Side-chain substitutions in a minibinder against a bacterial BON domain-containing protein

The target is a BON domain-containing protein from bacteria.

Target sequence: MLREDFFIQSNVRRILVRSHIDYSELTFGTVRGVVYLQGRLKILGAYSHGASIEDEELGARTLRSLELKIRGIPGVVDIKFQLVNWKKEKGQWTPTEKKE

Starting binder sequence: SRKEILEVFAKIEALKDELDRDTDEDFDIAVQIYNLSKAGDSPENRKEIKKLMKKFRKAGKKIKKKEKKLAKLNAELEALEAELAAQ

All structures and outcomes described here are computational predictions, and none has been tested by experiment.

1. Consider A71M, which is predicted to leave binding about the same. Ala71, in the binder's second helix, only grazes target Ser24, whereas methionine rests against it, and binder Glu81 gains a hydrogen bond to target Ser48. The added contacts bring no clear benefit, and the starting design is kept.

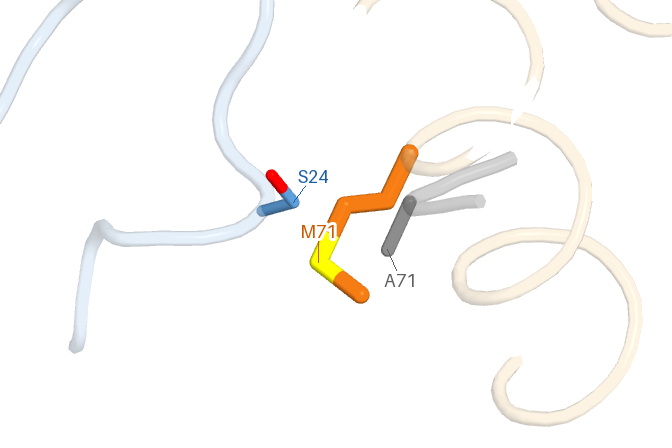
A71M beside target Ser24, with the old side chain in gray, the new one in orange and target residues in blue. Here and below, any dashes link polar atoms that lie close in one sampled model; the text counts only contacts that most of the models share.

2. If the binder takes on I12M, its engagement with the target is expected to be greatly impaired. Ile12, in the first helix, has no lasting contact with the target, yet the methionine variant cannot be placed reliably. The contacts do not explain this, although isoleucine may support the binder's own fold.

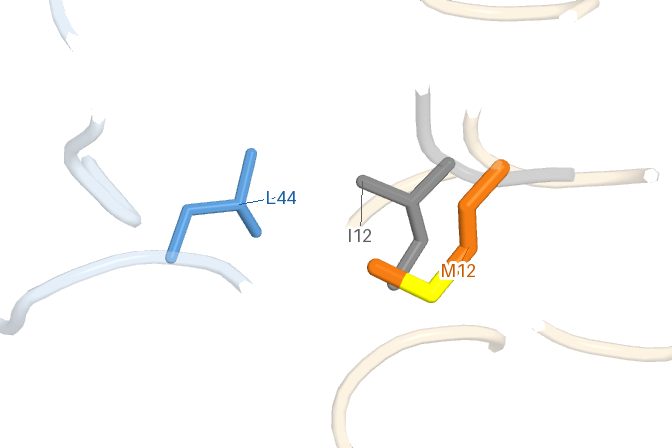
I12M, shown with target Leu44.

3. With A30L, the best design so far is predicted to remain the better binder. Ala30, in the first helix, lightly brushes target Phe6, Phe7 and Ser10, and with leucine the arrangement of the complex becomes uncertain. There may be too little room for a larger side chain.

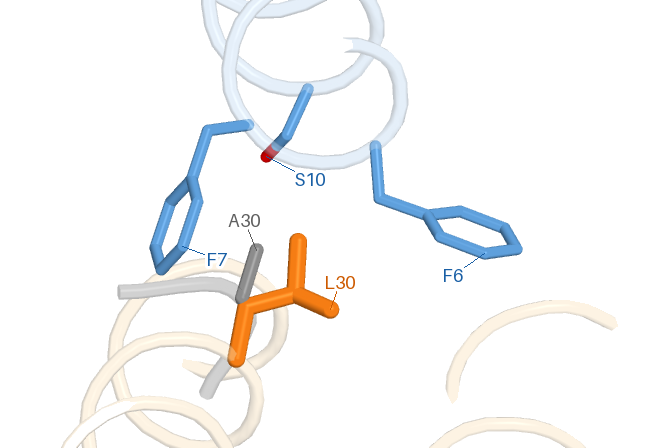
A30L, shown with target Phe6, Phe7 and Ser10.

4. Consider L77M, which makes little difference to predicted binding. Neither leucine nor methionine at this second-helix position holds a steady contact with the target. One hydrophobic side chain apparently serves as well as the other, and Leu77 stays.

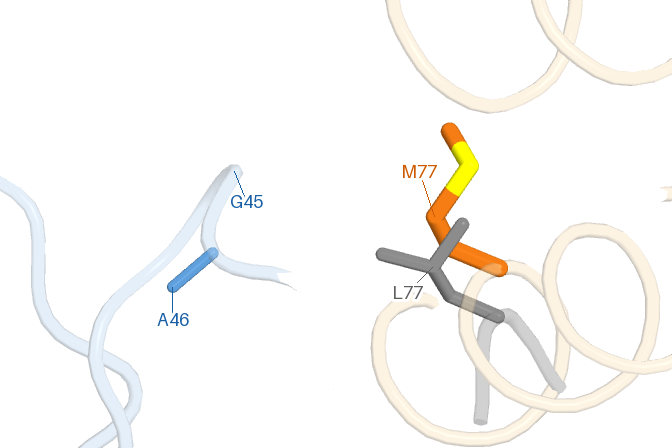
L77M, shown with target Gly45 and Ala46.

5. If the binder takes on N74R, its engagement is expected to be enhanced. Asn74, in the second helix, lies against target Asp22 and hydrogen-bonds to it. Arginine keeps the packing and forms a salt bridge, its long, positively charged side chain plausibly suiting this acidic loop residue. Although binder Lys16 loses a hydrogen bond to the backbone of target Ser19, the variant becomes the best design so far.

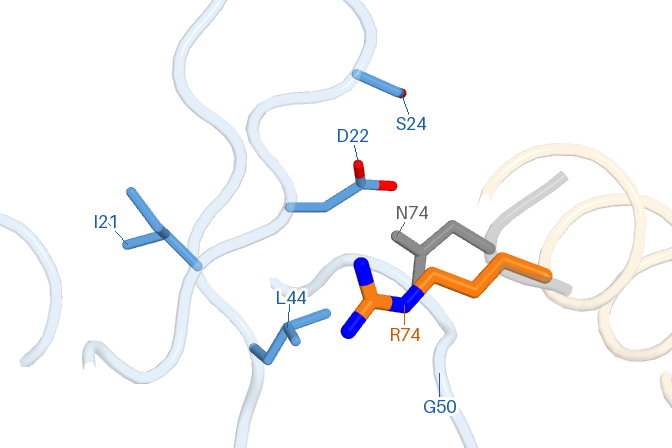
N74R, shown with target Ile21, Asp22, Ser24, Leu44 and Gly50.

6. With D26T, the best design so far is predicted to remain the better binder. Asp26, in the first helix, hydrogen-bonds to target Ser10, while threonine makes only glancing contact. Its hydroxyl could in principle form such a bond, but the shorter, branched side chain seems poorly placed to do so.

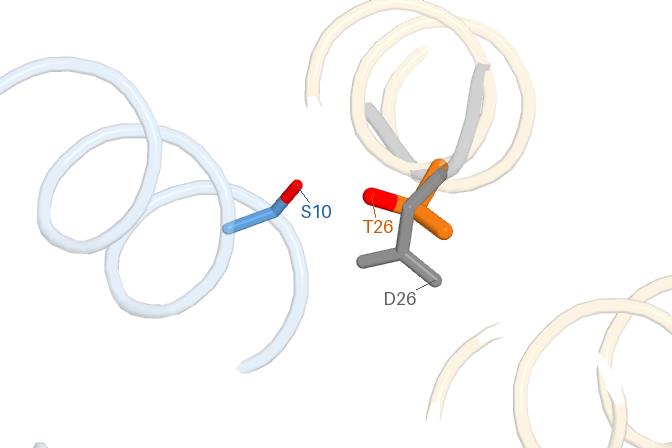
D26T, shown with target Ser10.

7. Consider E67D, which sharply weakens predicted binding. Glu67, in the second helix, forms a salt bridge with target Arg13 and both hydrogen-bonds to and leans on target Tyr23. Aspartate retains only the packing. Binder Asp26 pairs with Arg13 instead, while binder Val31 and Tyr34 lose contact with target Phe7 and Glu4. The charge is unchanged, so the shorter reach is the likely problem.

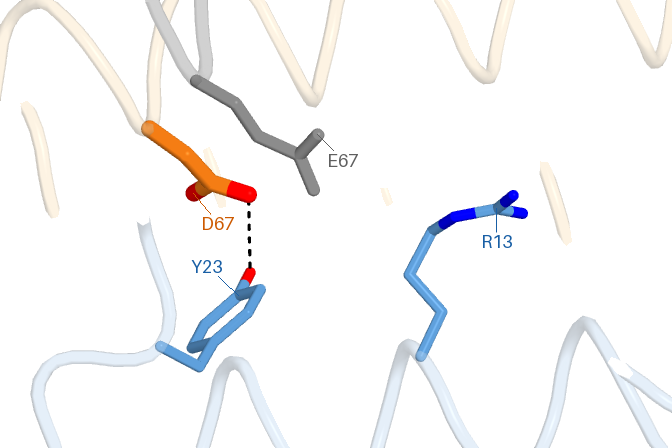
E67D, shown with target Arg13 and Tyr23.

8. If the binder takes on R74K, its engagement is expected to be severely impaired. Arg74 lies against target Asp22 in a salt bridge, but the lysine variant has no dependable bound arrangement. Positive charge alone appears insufficient, and arginine's broad, flat guanidinium group may matter.

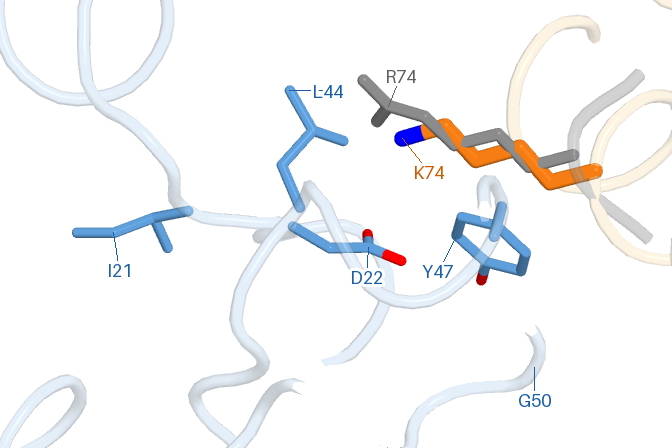
R74K, shown with target Ile21, Asp22, Leu44, Tyr47 and Gly50.

9. With A30E, the best design so far is predicted to remain much the better binder. Alanine's light contact with target Phe6, Phe7 and Ser10 gives way to an uncertain complex. Glutamate, like leucine, probably crowds the site, and it also brings a charge close to two aromatic rings.

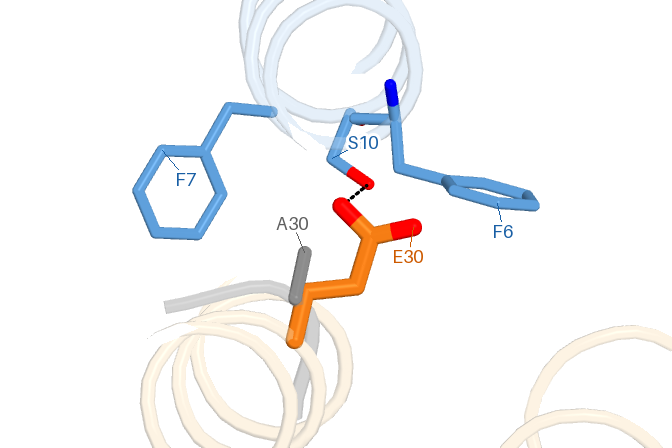
A30E, shown with target Phe6, Phe7 and Ser10.

10. Consider L77Q, which greatly weakens predicted binding. Neither residue touches the target consistently, so direct contacts offer no explanation. Since methionine is tolerated, the binder may need a hydrophobic side chain here, perhaps to hold its helices together.

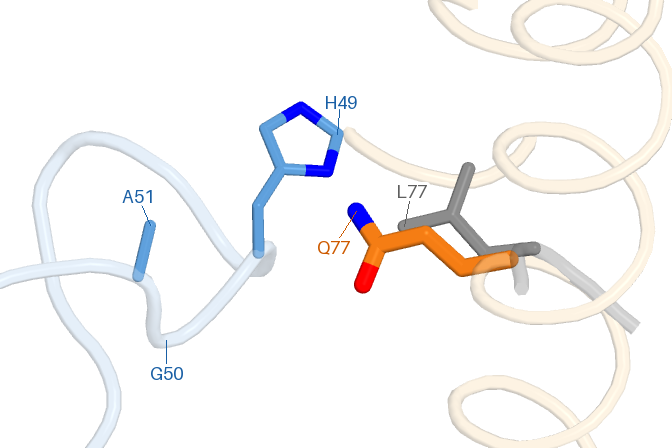
L77Q, shown with target His49, Gly50 and Ala51.

11. If the binder takes on F27A, its engagement is expected to be greatly impaired. Phe27, in the first helix, covers target Phe7, Ser10, Asn11 and Arg14, and makes a backbone hydrogen bond to Ser10. Alanine only skims Ser10 and Arg14, suggesting that a methyl group is too small to cover this stretch of the target's helix.

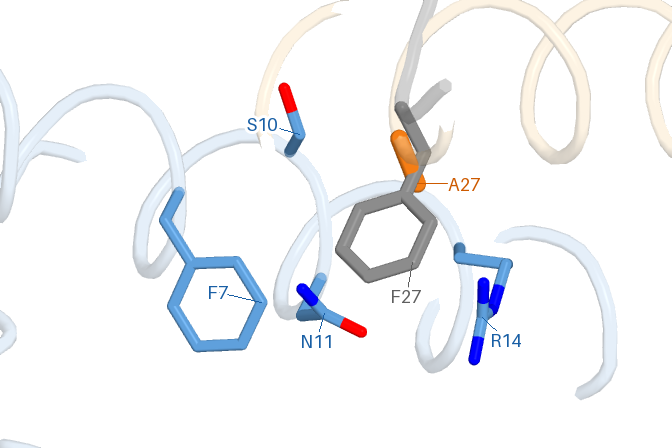
F27A, shown with target Phe7, Ser10, Asn11 and Arg14.

12. With Y34A, the best design so far is predicted to remain by far the better binder. Tyr34, in the first helix, rests against target Glu4, and without its ring the binder cannot be positioned reliably. The ring may secure this end of the interface or support the binder's structure.

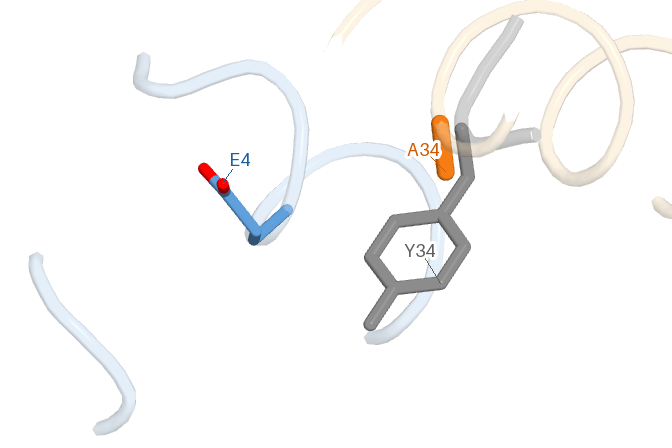
Y34A, shown with target Glu4.

13. Consider F27V, which improves predicted binding. Valine meets the same target residues as phenylalanine (Phe7, Ser10, Asn11 and Arg14), though without the backbone hydrogen bond. Binder Leu19 and Ala30 also settle against target Val17 and Phe7, respectively. Valine seems large enough to cover the patch, unlike alanine, yet compact enough to let its neighbors approach. F27V is carried forward with N74R.

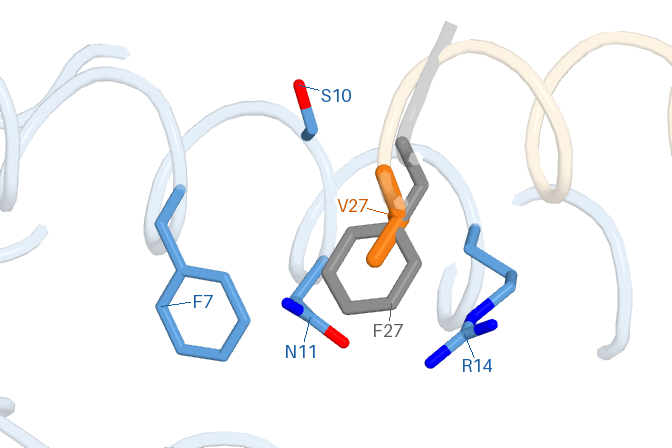
F27V, shown with target Phe7, Ser10, Asn11 and Arg14.

14. If the binder takes on A30G, its engagement is expected to be severely impaired. Ala30 now sits against target Phe7, which glycine scarcely reaches. Binder Val27 also loses Phe7, while binder Ile49 gains contact with target Arg3. Glycine removes a methyl group and tends to destabilize helices. Given the leucine and glutamate variants, alanine appears well sized for this site.

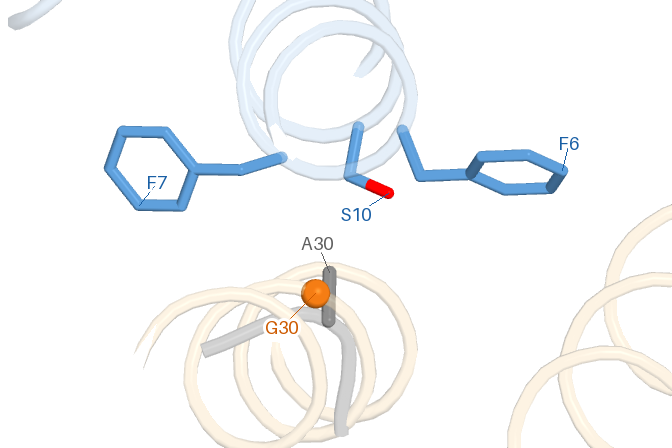
A30G, shown with target Phe6, Phe7 and Ser10.

15. With D20E, the best design so far is predicted to be outperformed. Asp20, in the first helix, forms a salt bridge with target Arg18. Glutamate instead lies along Arg18 and shares a backbone hydrogen bond with it, and binder Thr23 gains a hydrogen bond to the same arginine. The extra methylene may permit a closer fit that outweighs the lost salt bridge. D20E is carried forward.

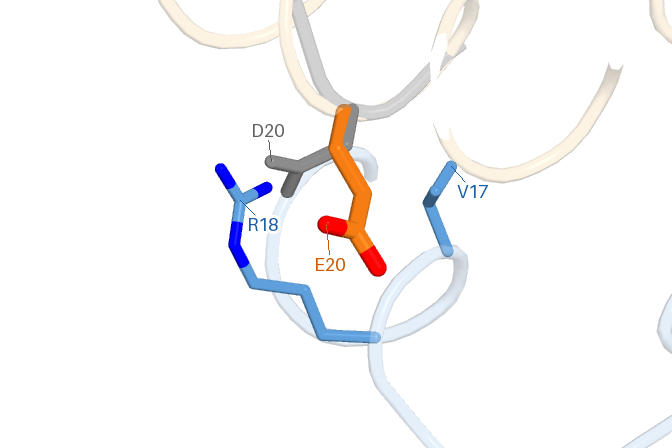
D20E, shown with target Val17 and Arg18.

16. Consider L70F, which greatly weakens predicted binding. Leu70, in the second helix, has no persistent target contact, and phenylalanine only brushes target Asp22. Binder Lys16 and Glu20 gain contacts with target Ser19 and Val17, respectively, but binder Glu78 comes close to the similarly charged Asp22. The bulky ring may shift the helix unfavorably.

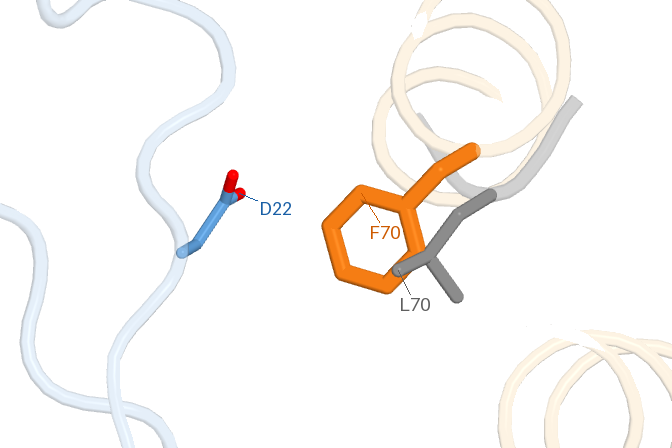
L70F, shown with target Asp22.

17. If the binder takes on E67Q, its engagement is expected to be greatly impaired. Glutamine lies against target Tyr23 and Ser24 but lacks glutamate's salt bridge to target Arg13 and hydrogen bond to Tyr23. Binder Asp26 again turns to Arg13, losing its bond to target Ser10, and binder Glu20 loses its bond to target Arg18. Together with E67D, this suggests that both length and negative charge are needed.

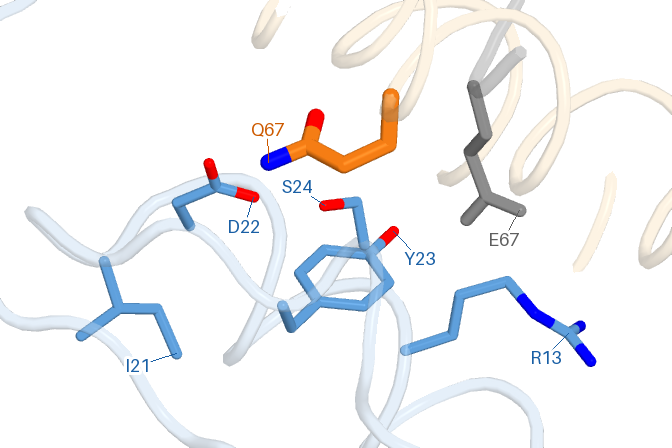
E67Q, shown with target Arg13, Ile21, Asp22, Tyr23 and Ser24.

18. With R74Q, the best design so far is predicted to remain much the better binder. In that design, Arg74 rests against both Asp22 and Leu44 of the target. Glutamine keeps only Asp22, and binder Ala30 loses target Phe7. A new salt bridge between binder Glu78 and target Lys42 does not compensate. The shorter, neutral side chain seems unable to span both loop residues.

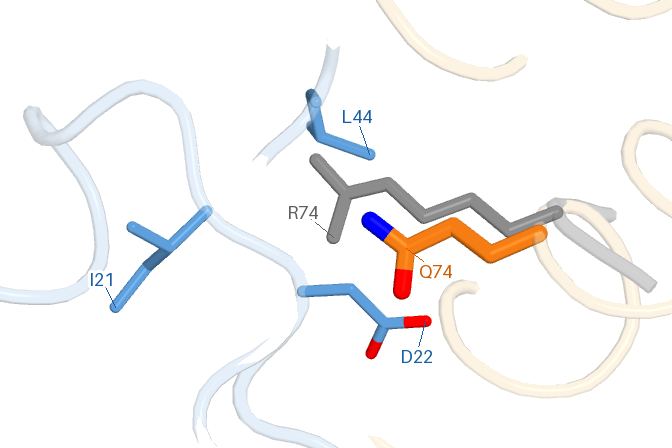
R74Q, shown with target Ile21, Asp22 and Leu44.

19. Consider R74V, which sharply weakens predicted binding. Valine makes only faint contact with target Asp22 and Leu44, and binder Glu78 approaches Asp22, bringing like charges together. Binder Glu20 and Thr23 also lose their hydrogen bonds to target Arg18. As with lysine and glutamine, the loss of arginine's combined reach, shape and charge is a plausible cause.

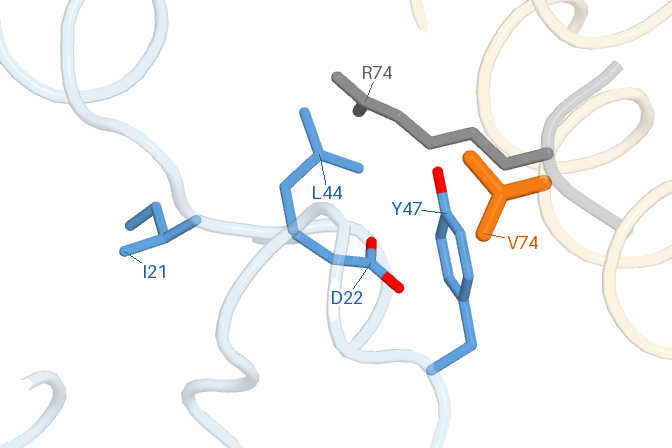
R74V, shown with target Ile21, Asp22, Leu44 and Tyr47.

The best design overall combines N74R, F27V and D20E. It is predicted to bind far better than the starting design, and its interface is modelled with confidence.

Final binder sequence: SRKEILEVFAKIEALKDELERDTDEDVDIAVQIYNLSKAGDSPENRKEIKKLMKKFRKAGKKIKKKEKKLAKLRAELEALEAELAAQ

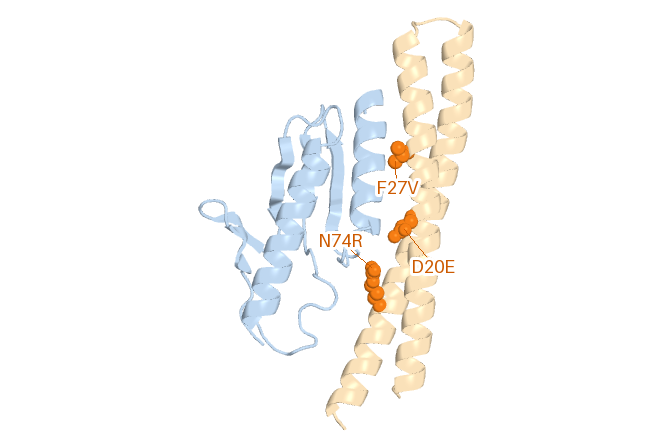
The whole final complex, with the target in pale blue, the binder in pale orange and the side chains that differ from the start as orange spheres.

The predictions favor a binder whose first helix fits closely along the target's helical surface from Arg3 to Arg18. This calls for a compact hydrophobic valine at binder position 27, alanine at 30 against target Phe7, and tyrosine at 34 against target Glu4. Acidic residues complete this face, with binder Glu20 at target Arg18, Asp24 at Arg14 and Arg18, and Asp26 at Ser10. On the second helix, the predictions favor glutamate at 67, reaching target Arg13 and Tyr23, and arginine at 74, spanning target Asp22 and Leu44. Binder Met53 and Phe56 cover target Phe6, although these positions, like 24, are not varied here.

The predictions disfavor alanine at binder positions 27 and 34, enlarging or removing the side chain at 30, threonine at 26, shortening or neutralizing Glu67, and replacing Arg74, even with lysine. Binder residues without steady target contacts also need care: isoleucine is preferred to methionine at 12, leucine to phenylalanine at 70, and a hydrophobic side chain to glutamine at 77.